Nanobody mutations against a Strongyloidoidea EF-hand protein

Target, an EF-hand protein from Strongyloidoidea or possibly one domain of it: MSSKDELRKLYDTNDSDKNGSLNLNEATKAITNVKENLKNPDNFENDFKKLAPNGEISFEDFCKLFKGF

Starting binder, a 121-residue nanobody (VHH): QVQLVESGGGLVQAGGSLRLSCAASGFTISNRYGYWYRQAPGKEREWVAAIYPDGSGPRYADSVKGRFTISRDNAKNTVYLQMNSLKPEDTAVYYCNVLEVVGGRIIEEYWGQGTQVTVSA

Modelled complex:
Amino acid sequence: MSSKDELRKLYDTNDSDKNGSLNLNEATKAITNVKENLKNPDNFENDFKKLAPNGEISFEDFCKLFKGF
Amino acid sequence: QVQLVESGGGLVQAGGSLRLSCAASGFTISNRYGYWYRQAPGKEREWVAAIYPDGSGPRYADSVKGRFTISRDNAKNTVYLQMNSLKPEDTAVYYCNVLEVVGGRIIEEYWGQGTQVTVSA
């Protein structure tokens, strides 16, 4: 399970356009090596879209994709 | 001998300001992300601010937005945290953290020892 500190670093280091949020492509890249920590890895894209209807996910909502958050 | 050392903490009245410095020696921080964290007694450590290696993209926890400013001076091998409009709830040990990422993986990470910030009512 990832800590919130680890999620913050994962989120920030995958924000390639530096706009302070992640689009679906960036978020998909971010979770590549931590899929086992997701609540529902097979449904990741749908879960992302529910939390980020405008296509950009906040850090707080990004954390909700993970077990224990 | 590799060190990351915070300084600038102290006792200040509410509404006051402090400037924290985080100086690296024995390694270069210019290719590393800069972070500030804090930990109050009896609480989990929480993220405060982050800055990209080139000094762009400063980001803040909601609790400090508009009051704190993270910056860096790569020529001085130092990360800063300017803290304005301090509140008693900002009382904590403040930790500097720098990390290098290659290919989406954290490959190297350093933490400082912490500097105490105490804000009296």

The target site comprises helical residues D5, E6, R8, K9, L10, D12, T13, N14, K29, A30 and T32, and loop residues D15, K18, G20 and N33. Numbering is sequential along each chain and follows no antibody scheme. All structures and binding outcomes here are computed, with no experiment behind them. Each candidate mutates the running best, initially the starting binder, which the modelling cannot place reliably on the target.

Candidate 1. R59K/G104E changes CDR2 and CDR3, where neither original residue has assignable contacts. Against the running best, the variant ties on predicted affinity. Its placement is still uncertain, so nothing can be said about either new side chain's partners. The starting binder stays.

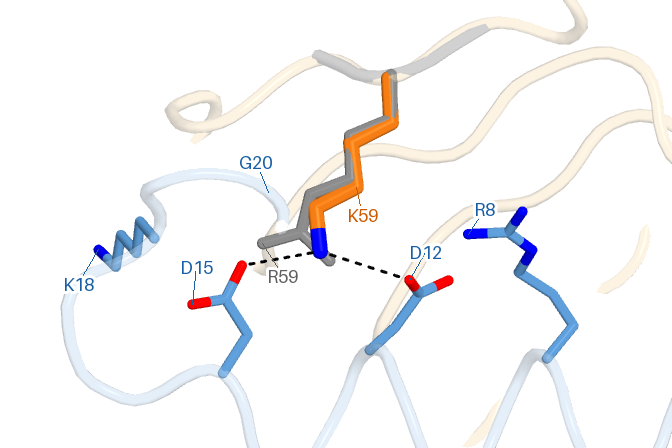
R59K near target D12, D15 and K18, with the old side chain in gray, the new one in orange and target residues in blue. In every panel, a dashed line is a polar contact in that particular model; the discussion ignores those that don't recur across predictions.

Candidate 2. A50K/Y52N adds a positive charge and removes an aromatic ring in CDR2, at positions with no known contacts yet. Modelled with the target, the variant seems a weaker binder. No dependable pose emerges to explain why, and the pair is dropped.

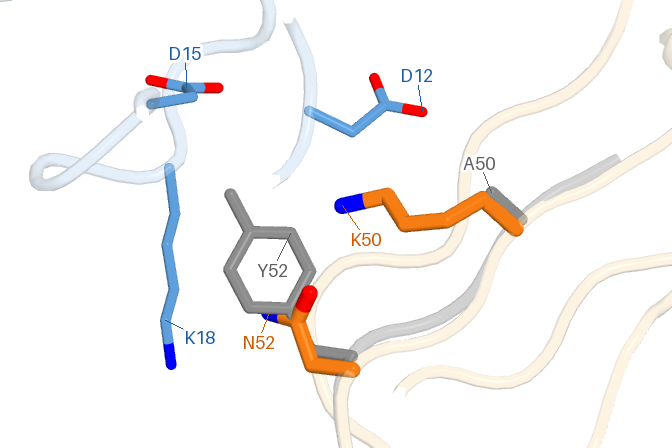
A50K/Y52N near target D12, D15 and K18.

Candidate 3. Y33L/Y52N replaces tyrosines in CDR1 and CDR2, again without known partners. The complex is likely looser than with the running best, and its geometry remains unresolved. Y52N is shared with candidate 2, which casts suspicion on it without isolating it.

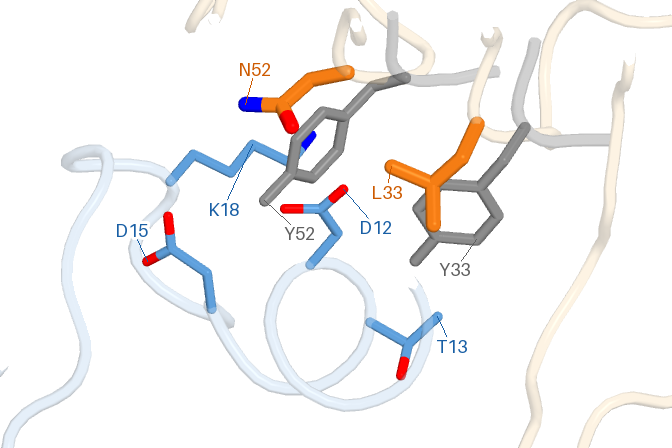
Y33L/Y52N near target D12, T13, D15 and K18.

Candidate 4. Y33M/R59K puts a flexible methionine in CDR1 and a lysine in CDR2 of the still unplaced binder. The prediction is an improvement on the running best. A credible pose appears: K59 forms salt bridges with target D12 and D15, while M33 grazes target D12 and T13. Lysine plausibly suits this acidic pair, but R59K brings no gain alongside G104E in candidate 1, so Y33M or the combination may matter. Both mutations carry forward.

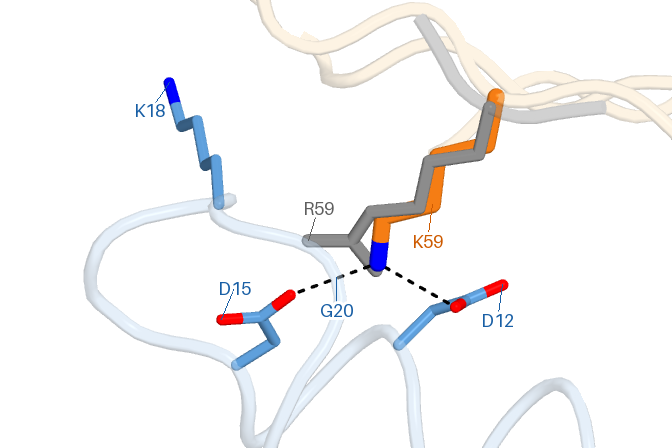
R59K near target D12, D15, K18 and G20.

Candidate 5. R105K alters a CDR3 arginine that only brushes target N33. Predicted binding holds steady. The lysine makes the same faint contact, suggesting little preference between these long, positive side chains at this stage. R105 stays.

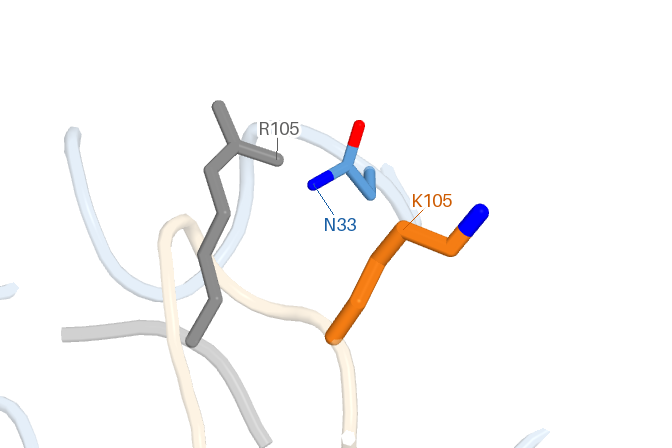
R105K beside target N33.

Candidate 6. G104E/I107V changes two CDR3 residues: G104 lightly contacts target T13 and N14, and I107 has no lasting partner. The binder's modelled hold on the target becomes much tighter. E104 hydrogen-bonds to target N14, packs against K29 and T32, and makes a backbone hydrogen bond with N33. Nearby, binder G103 gains a backbone hydrogen bond with target N33, binder R105 packs against that same residue, and binder I106 meets target E6.

A side chain in place of glycine probably helps seat the whole loop, although V107, still without a partner, could affect its shape. Since G104E brings no gain in candidate 1, the benefit seems to depend on the surrounding sequence. Both mutations carry forward.

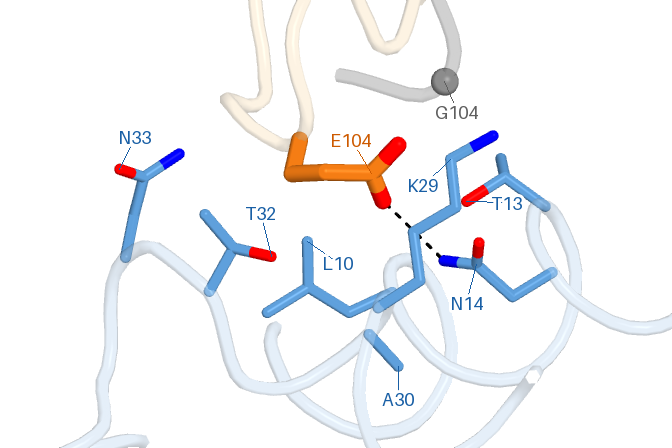
G104E near target T13, N14, K29, T32 and N33, with the old binder laid onto the new pose.

Candidate 7. G103N/E104Y replaces both CDR3 residues that have backbone hydrogen bonds with target N33, one of which, E104, also engages target N14, K29 and T32. On predicted affinity, it draws level with the running best. Both backbone bonds survive, and Y104 packs against all three other partners without hydrogen-bonding to N14. Filling this space may matter more than carrying a negative charge. The running best is unchanged.

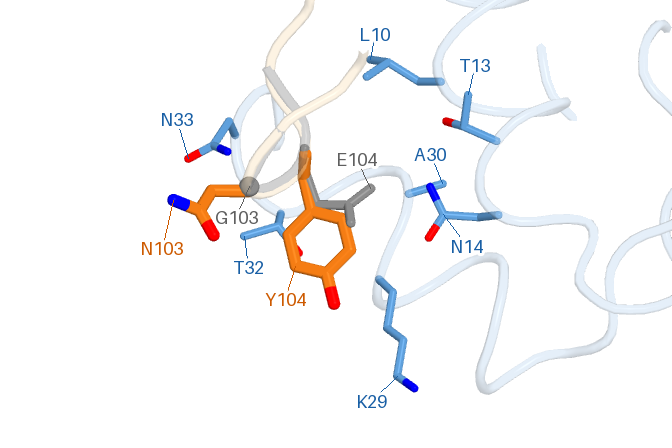
G103N/E104Y near target N14, K29, T32 and N33.

Candidate 8. Y52S/G57S changes CDR2, where Y52 hydrogen-bonds to the backbone of target D12 and packs against D12 and K18, while G57 just reaches target K18. In the model, this is a far weaker binder, with no reliable placement. Serine is probably too short to replace the ring's contacts, though losing glycine's flexibility could also contribute.

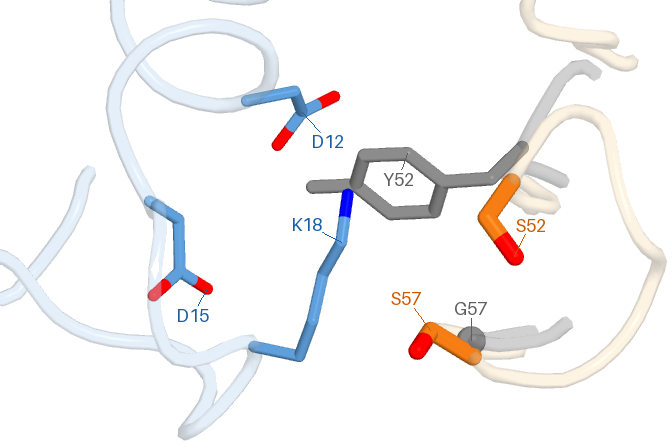
Y52S/G57S near target D12, D15 and K18.

Candidate 9. E108Y replaces a CDR3 glutamate that has no persistent target contact. The resulting complex is likely tighter than with the running best. Y108 has no persistent contact either, and binder Y37 stops packing against target K9, so the contacts do not explain the gain. An effect on loop shape or overall charge is possible. E108Y carries forward.

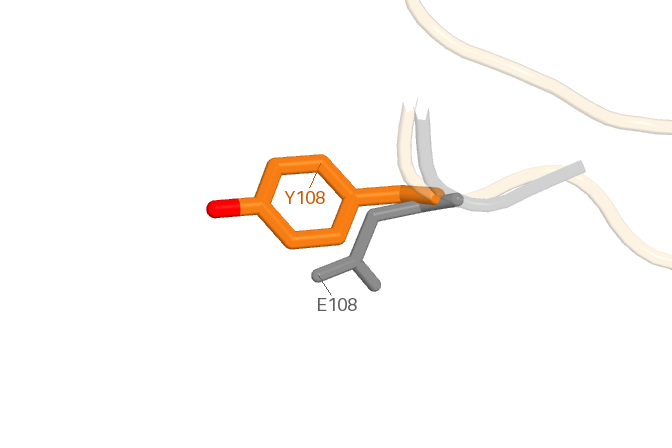
E108Y, with no target residue close enough to be drawn.

Candidate 10. G57M/R105S enlarges the CDR2 glycine that skims target K18 and shortens the CDR3 arginine resting against target N33. The computed result is a large regression, and the pose becomes uncertain. Crowding at position 57 or lost packing at 105 could be responsible; the pair cannot distinguish them.

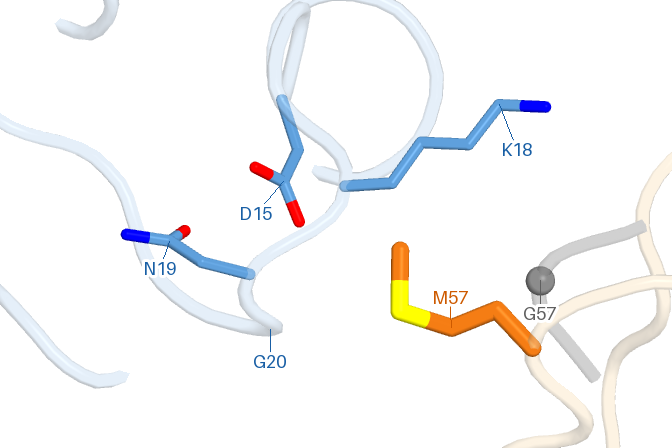
G57M near target D15, K18, N19 and G20.

Candidate 11. Y52W/L99G changes the CDR2 tyrosine lying against target D12 and K18, and the CDR3 leucine packed against target K9. Predicted binding worsens sharply, leaving no trustworthy pose. Tryptophan is bulkier and lacks tyrosine's hydroxyl, while glycine offers nothing to cover the hydrocarbon stem of K9. Either could be costly.

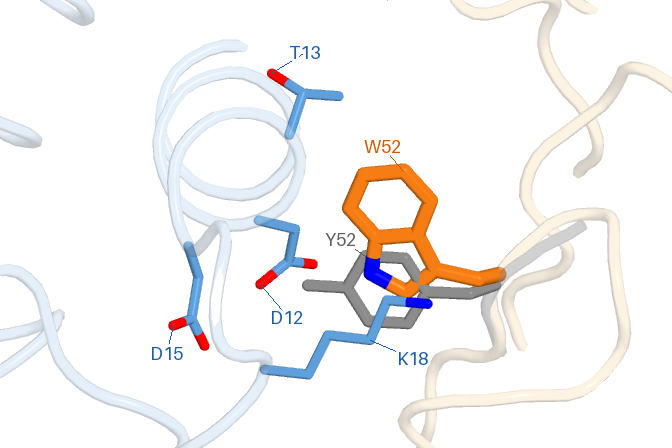
Y52W near target D12, T13, D15 and K18.

Candidate 12. N97L/R105A replaces two CDR3 residues: N97 hydrogen-bonds to target K9, and R105 leans on target N33. The expected hold on the target is much looser, and the binder can no longer be placed with confidence. Leucine's side chain cannot accept a hydrogen bond and alanine has little reach, so both ends of the loop may lose support.

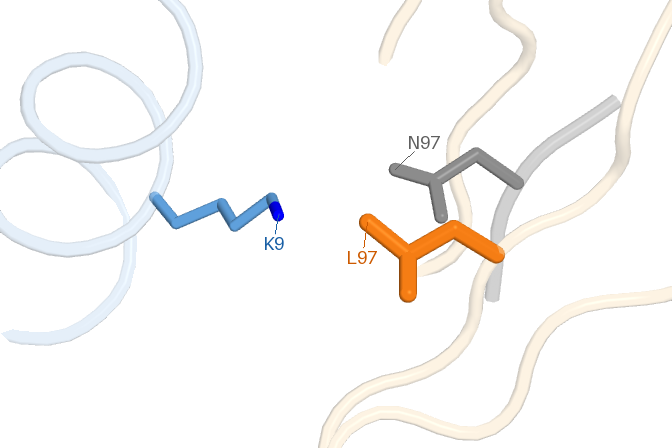
N97L beside target K9.

Candidate 13. K59R restores the original CDR2 arginine in place of a lysine that forms salt bridges with target D12 and D15 and packs against K18. Against the running best, it loses heavily on predicted affinity. R59 keeps both salt bridges but loses the K18 packing. Binder Y52 stops packing against target D12 and gains a hydrogen bond to the D15 backbone, while binder M33 and Y37 pack against target T13 and K9 respectively.

This single mutation shows that positive charge alone is insufficient in this background. Arginine's broader head may disturb the fit around the two aspartates.

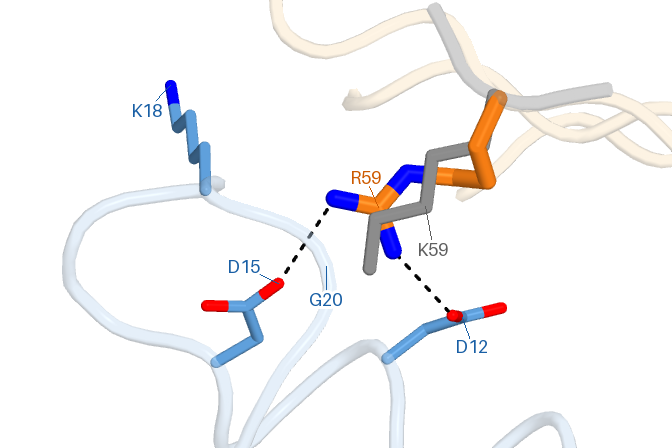
K59R near target D12, D15, K18 and G20.

Candidate 14. R105Y/E109S changes the CDR3 arginine packed against target N33 and the glutamate that forms a salt bridge with target K9. Modelled in complex, the variant appears far weaker, without a dependable pose. Losing the charge partner of K9 is a plausible cause, but a rigid ring at 105 may also fit poorly.

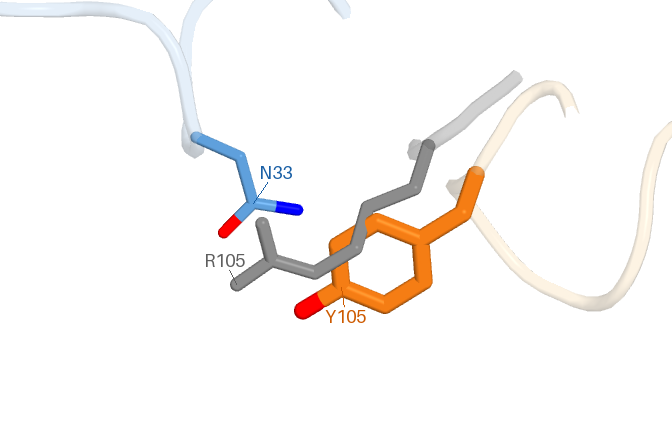
R105Y beside target N33.

Candidate 15. Y52W/E109Y alters the CDR2 contact with target D12 and K18 together with the CDR3 salt bridge to target K9. This complex is likely much looser than with the running best, and no clear placement remains. The rings add bulk but supply neither the hydroxyl at 52 nor the charge at 109, which may weaken both patches.

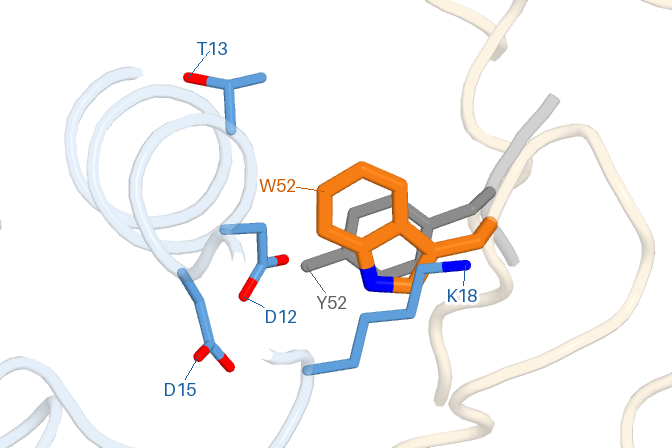
Y52W near target D12, T13, D15 and K18.

Candidate 16. Y52F/E109Q makes conservative changes to the tyrosine bonded to the target D12 backbone and the glutamate paired with target K9. The prediction is a steep step down from the running best, again with the pose unresolved. Because both shapes are nearly preserved, the hydroxyl, the charge or both probably matter.

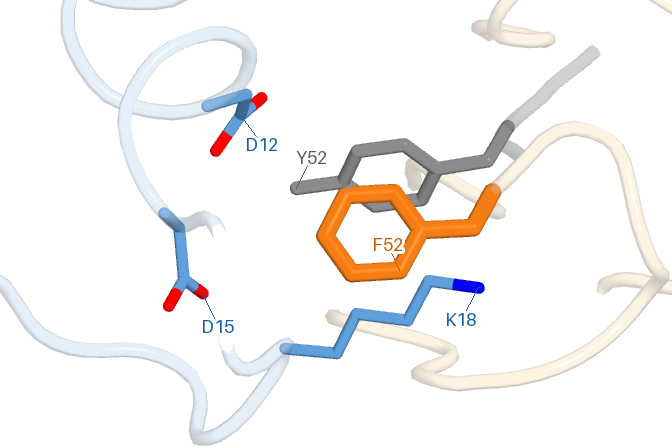
Y52F near target D12, D15 and K18.

Candidate 17. S56I/I106Y enlarges the CDR2 serine hydrogen-bonded to target K18 and the CDR3 isoleucine packed against target E6 and K9. Computed binding is much worse. I56 only grazes K18, and Y106 keeps K9 but loses E6. Three other contacts disappear: binder K59 with target K18, and the hydrogen bonds from binder G103 and E104 to target N33 and N14. The added bulk may shift the binder, though neither mutation can be singled out.

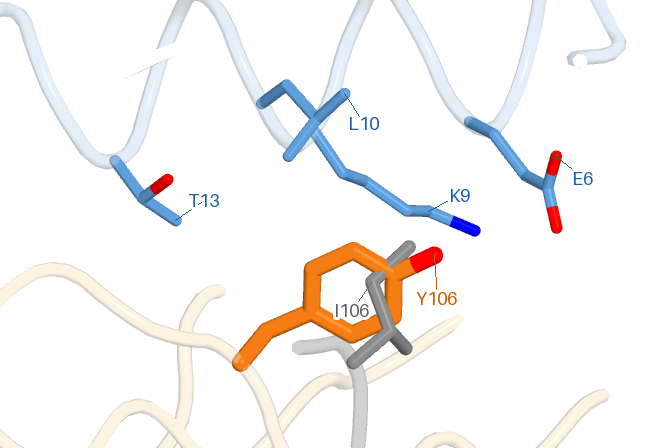
I106Y near target E6, K9, L10 and T13.

Candidate 18. G103S adds a small side chain to the CDR3 glycine that has a backbone hydrogen bond with target N33. The modelled hold is neither tighter nor looser. S103 keeps that bond, and binder M33 and Y37 gain packing against target T13 and K9. As with asparagine in candidate 7, a backbone contact seems to leave latitude in the side chain. G103 stays.

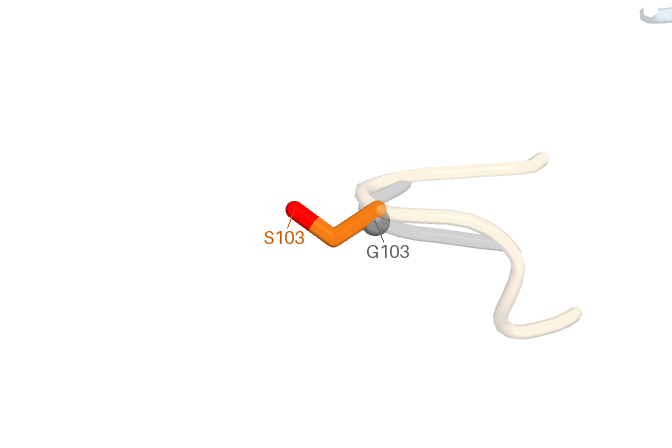
G103S, with no target residue close enough to be drawn.

Candidate 19. S56Y replaces the CDR2 serine that hydrogen-bonds to target K18. On predicted affinity, it falls far behind the running best. Y56 makes only slight contact with K18, and the hydrogen bonds from binder G103 and E104 to target N33 and N14 disappear. New packing of binder Y37 and I106 against target K9 and L10 does not compensate. Candidate 17 loses the same bonds, suggesting that bulk at 56 shifts the binder enough to unsettle CDR3.

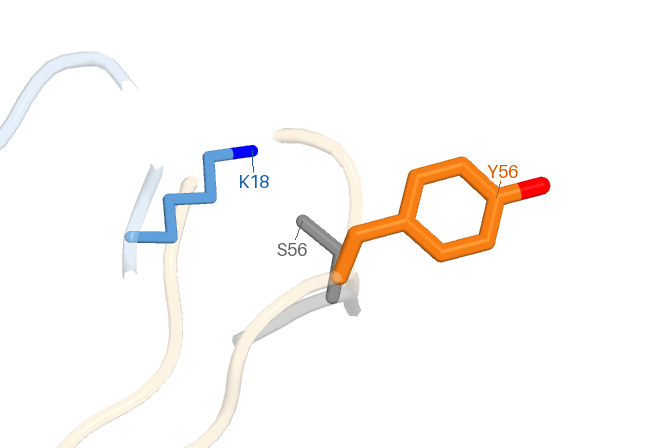
S56Y beside target K18.

The best design overall is candidate 9, carrying Y33M/R59K/G104E/I107V/E108Y. It has a confidently modelled interface and is predicted to bind far better than the start.

Its sequence: QVQLVESGGGLVQAGGSLRLSCAASGFTISNRMGYWYRQAPGKEREWVAAIYPDGSGPKYADSVKGRFTISRDNAKNTVYLQMNSLKPEDTAVYYCNVLEVVGERIVYEYWGQGTQVTVSA

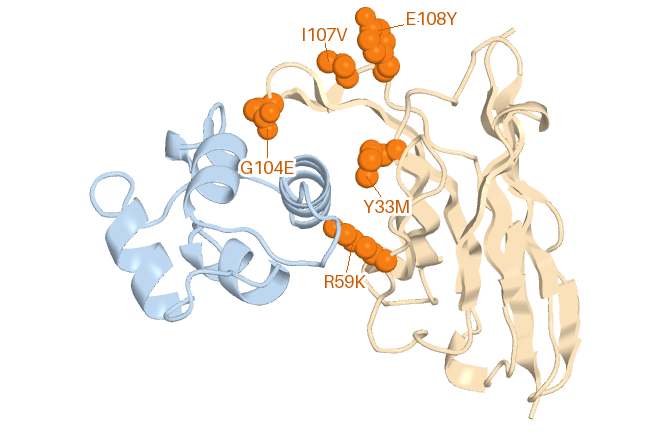
The whole final complex, with the target in pale blue, the binder in pale orange and side chains that differ from the start as orange spheres.

Around target D12, D15 and K18, the predictions favor precisely sized polar side chains: lysine at binder position 59, serine at 56 and tyrosine at 52. Binder D54 adds a salt bridge to target K18, and binder Y35 packs against target R8, K9 and D12 while hydrogen-bonding to D12, though neither is varied here.

Around target K9, they favor keeping a hydrogen-bond acceptor at binder N97, a negative charge at E109 and aliphatic packing from L99 and I106. That evidence, like the evidence for Y52, comes only from paired mutations. Untested support comes from binder Y37 and R45 at target D5, W47 at target R8 and V101 at target T13.

Toward target N14, K29, T32 and N33, the models favor a substantial side chain at binder position 104, either glutamate or tyrosine, with the backbone bonds at 103 and 104 intact. Position 103 tolerates serine or asparagine, and a long, positive residue is the safest choice at 105. Y108 is favored for reasons the contacts leave open.

The predictions argue most directly against arginine at 59 and bulk at 56. They also discourage the paired changes that replace G57 or R105, remove the Y52 hydroxyl or take partners away from target K9.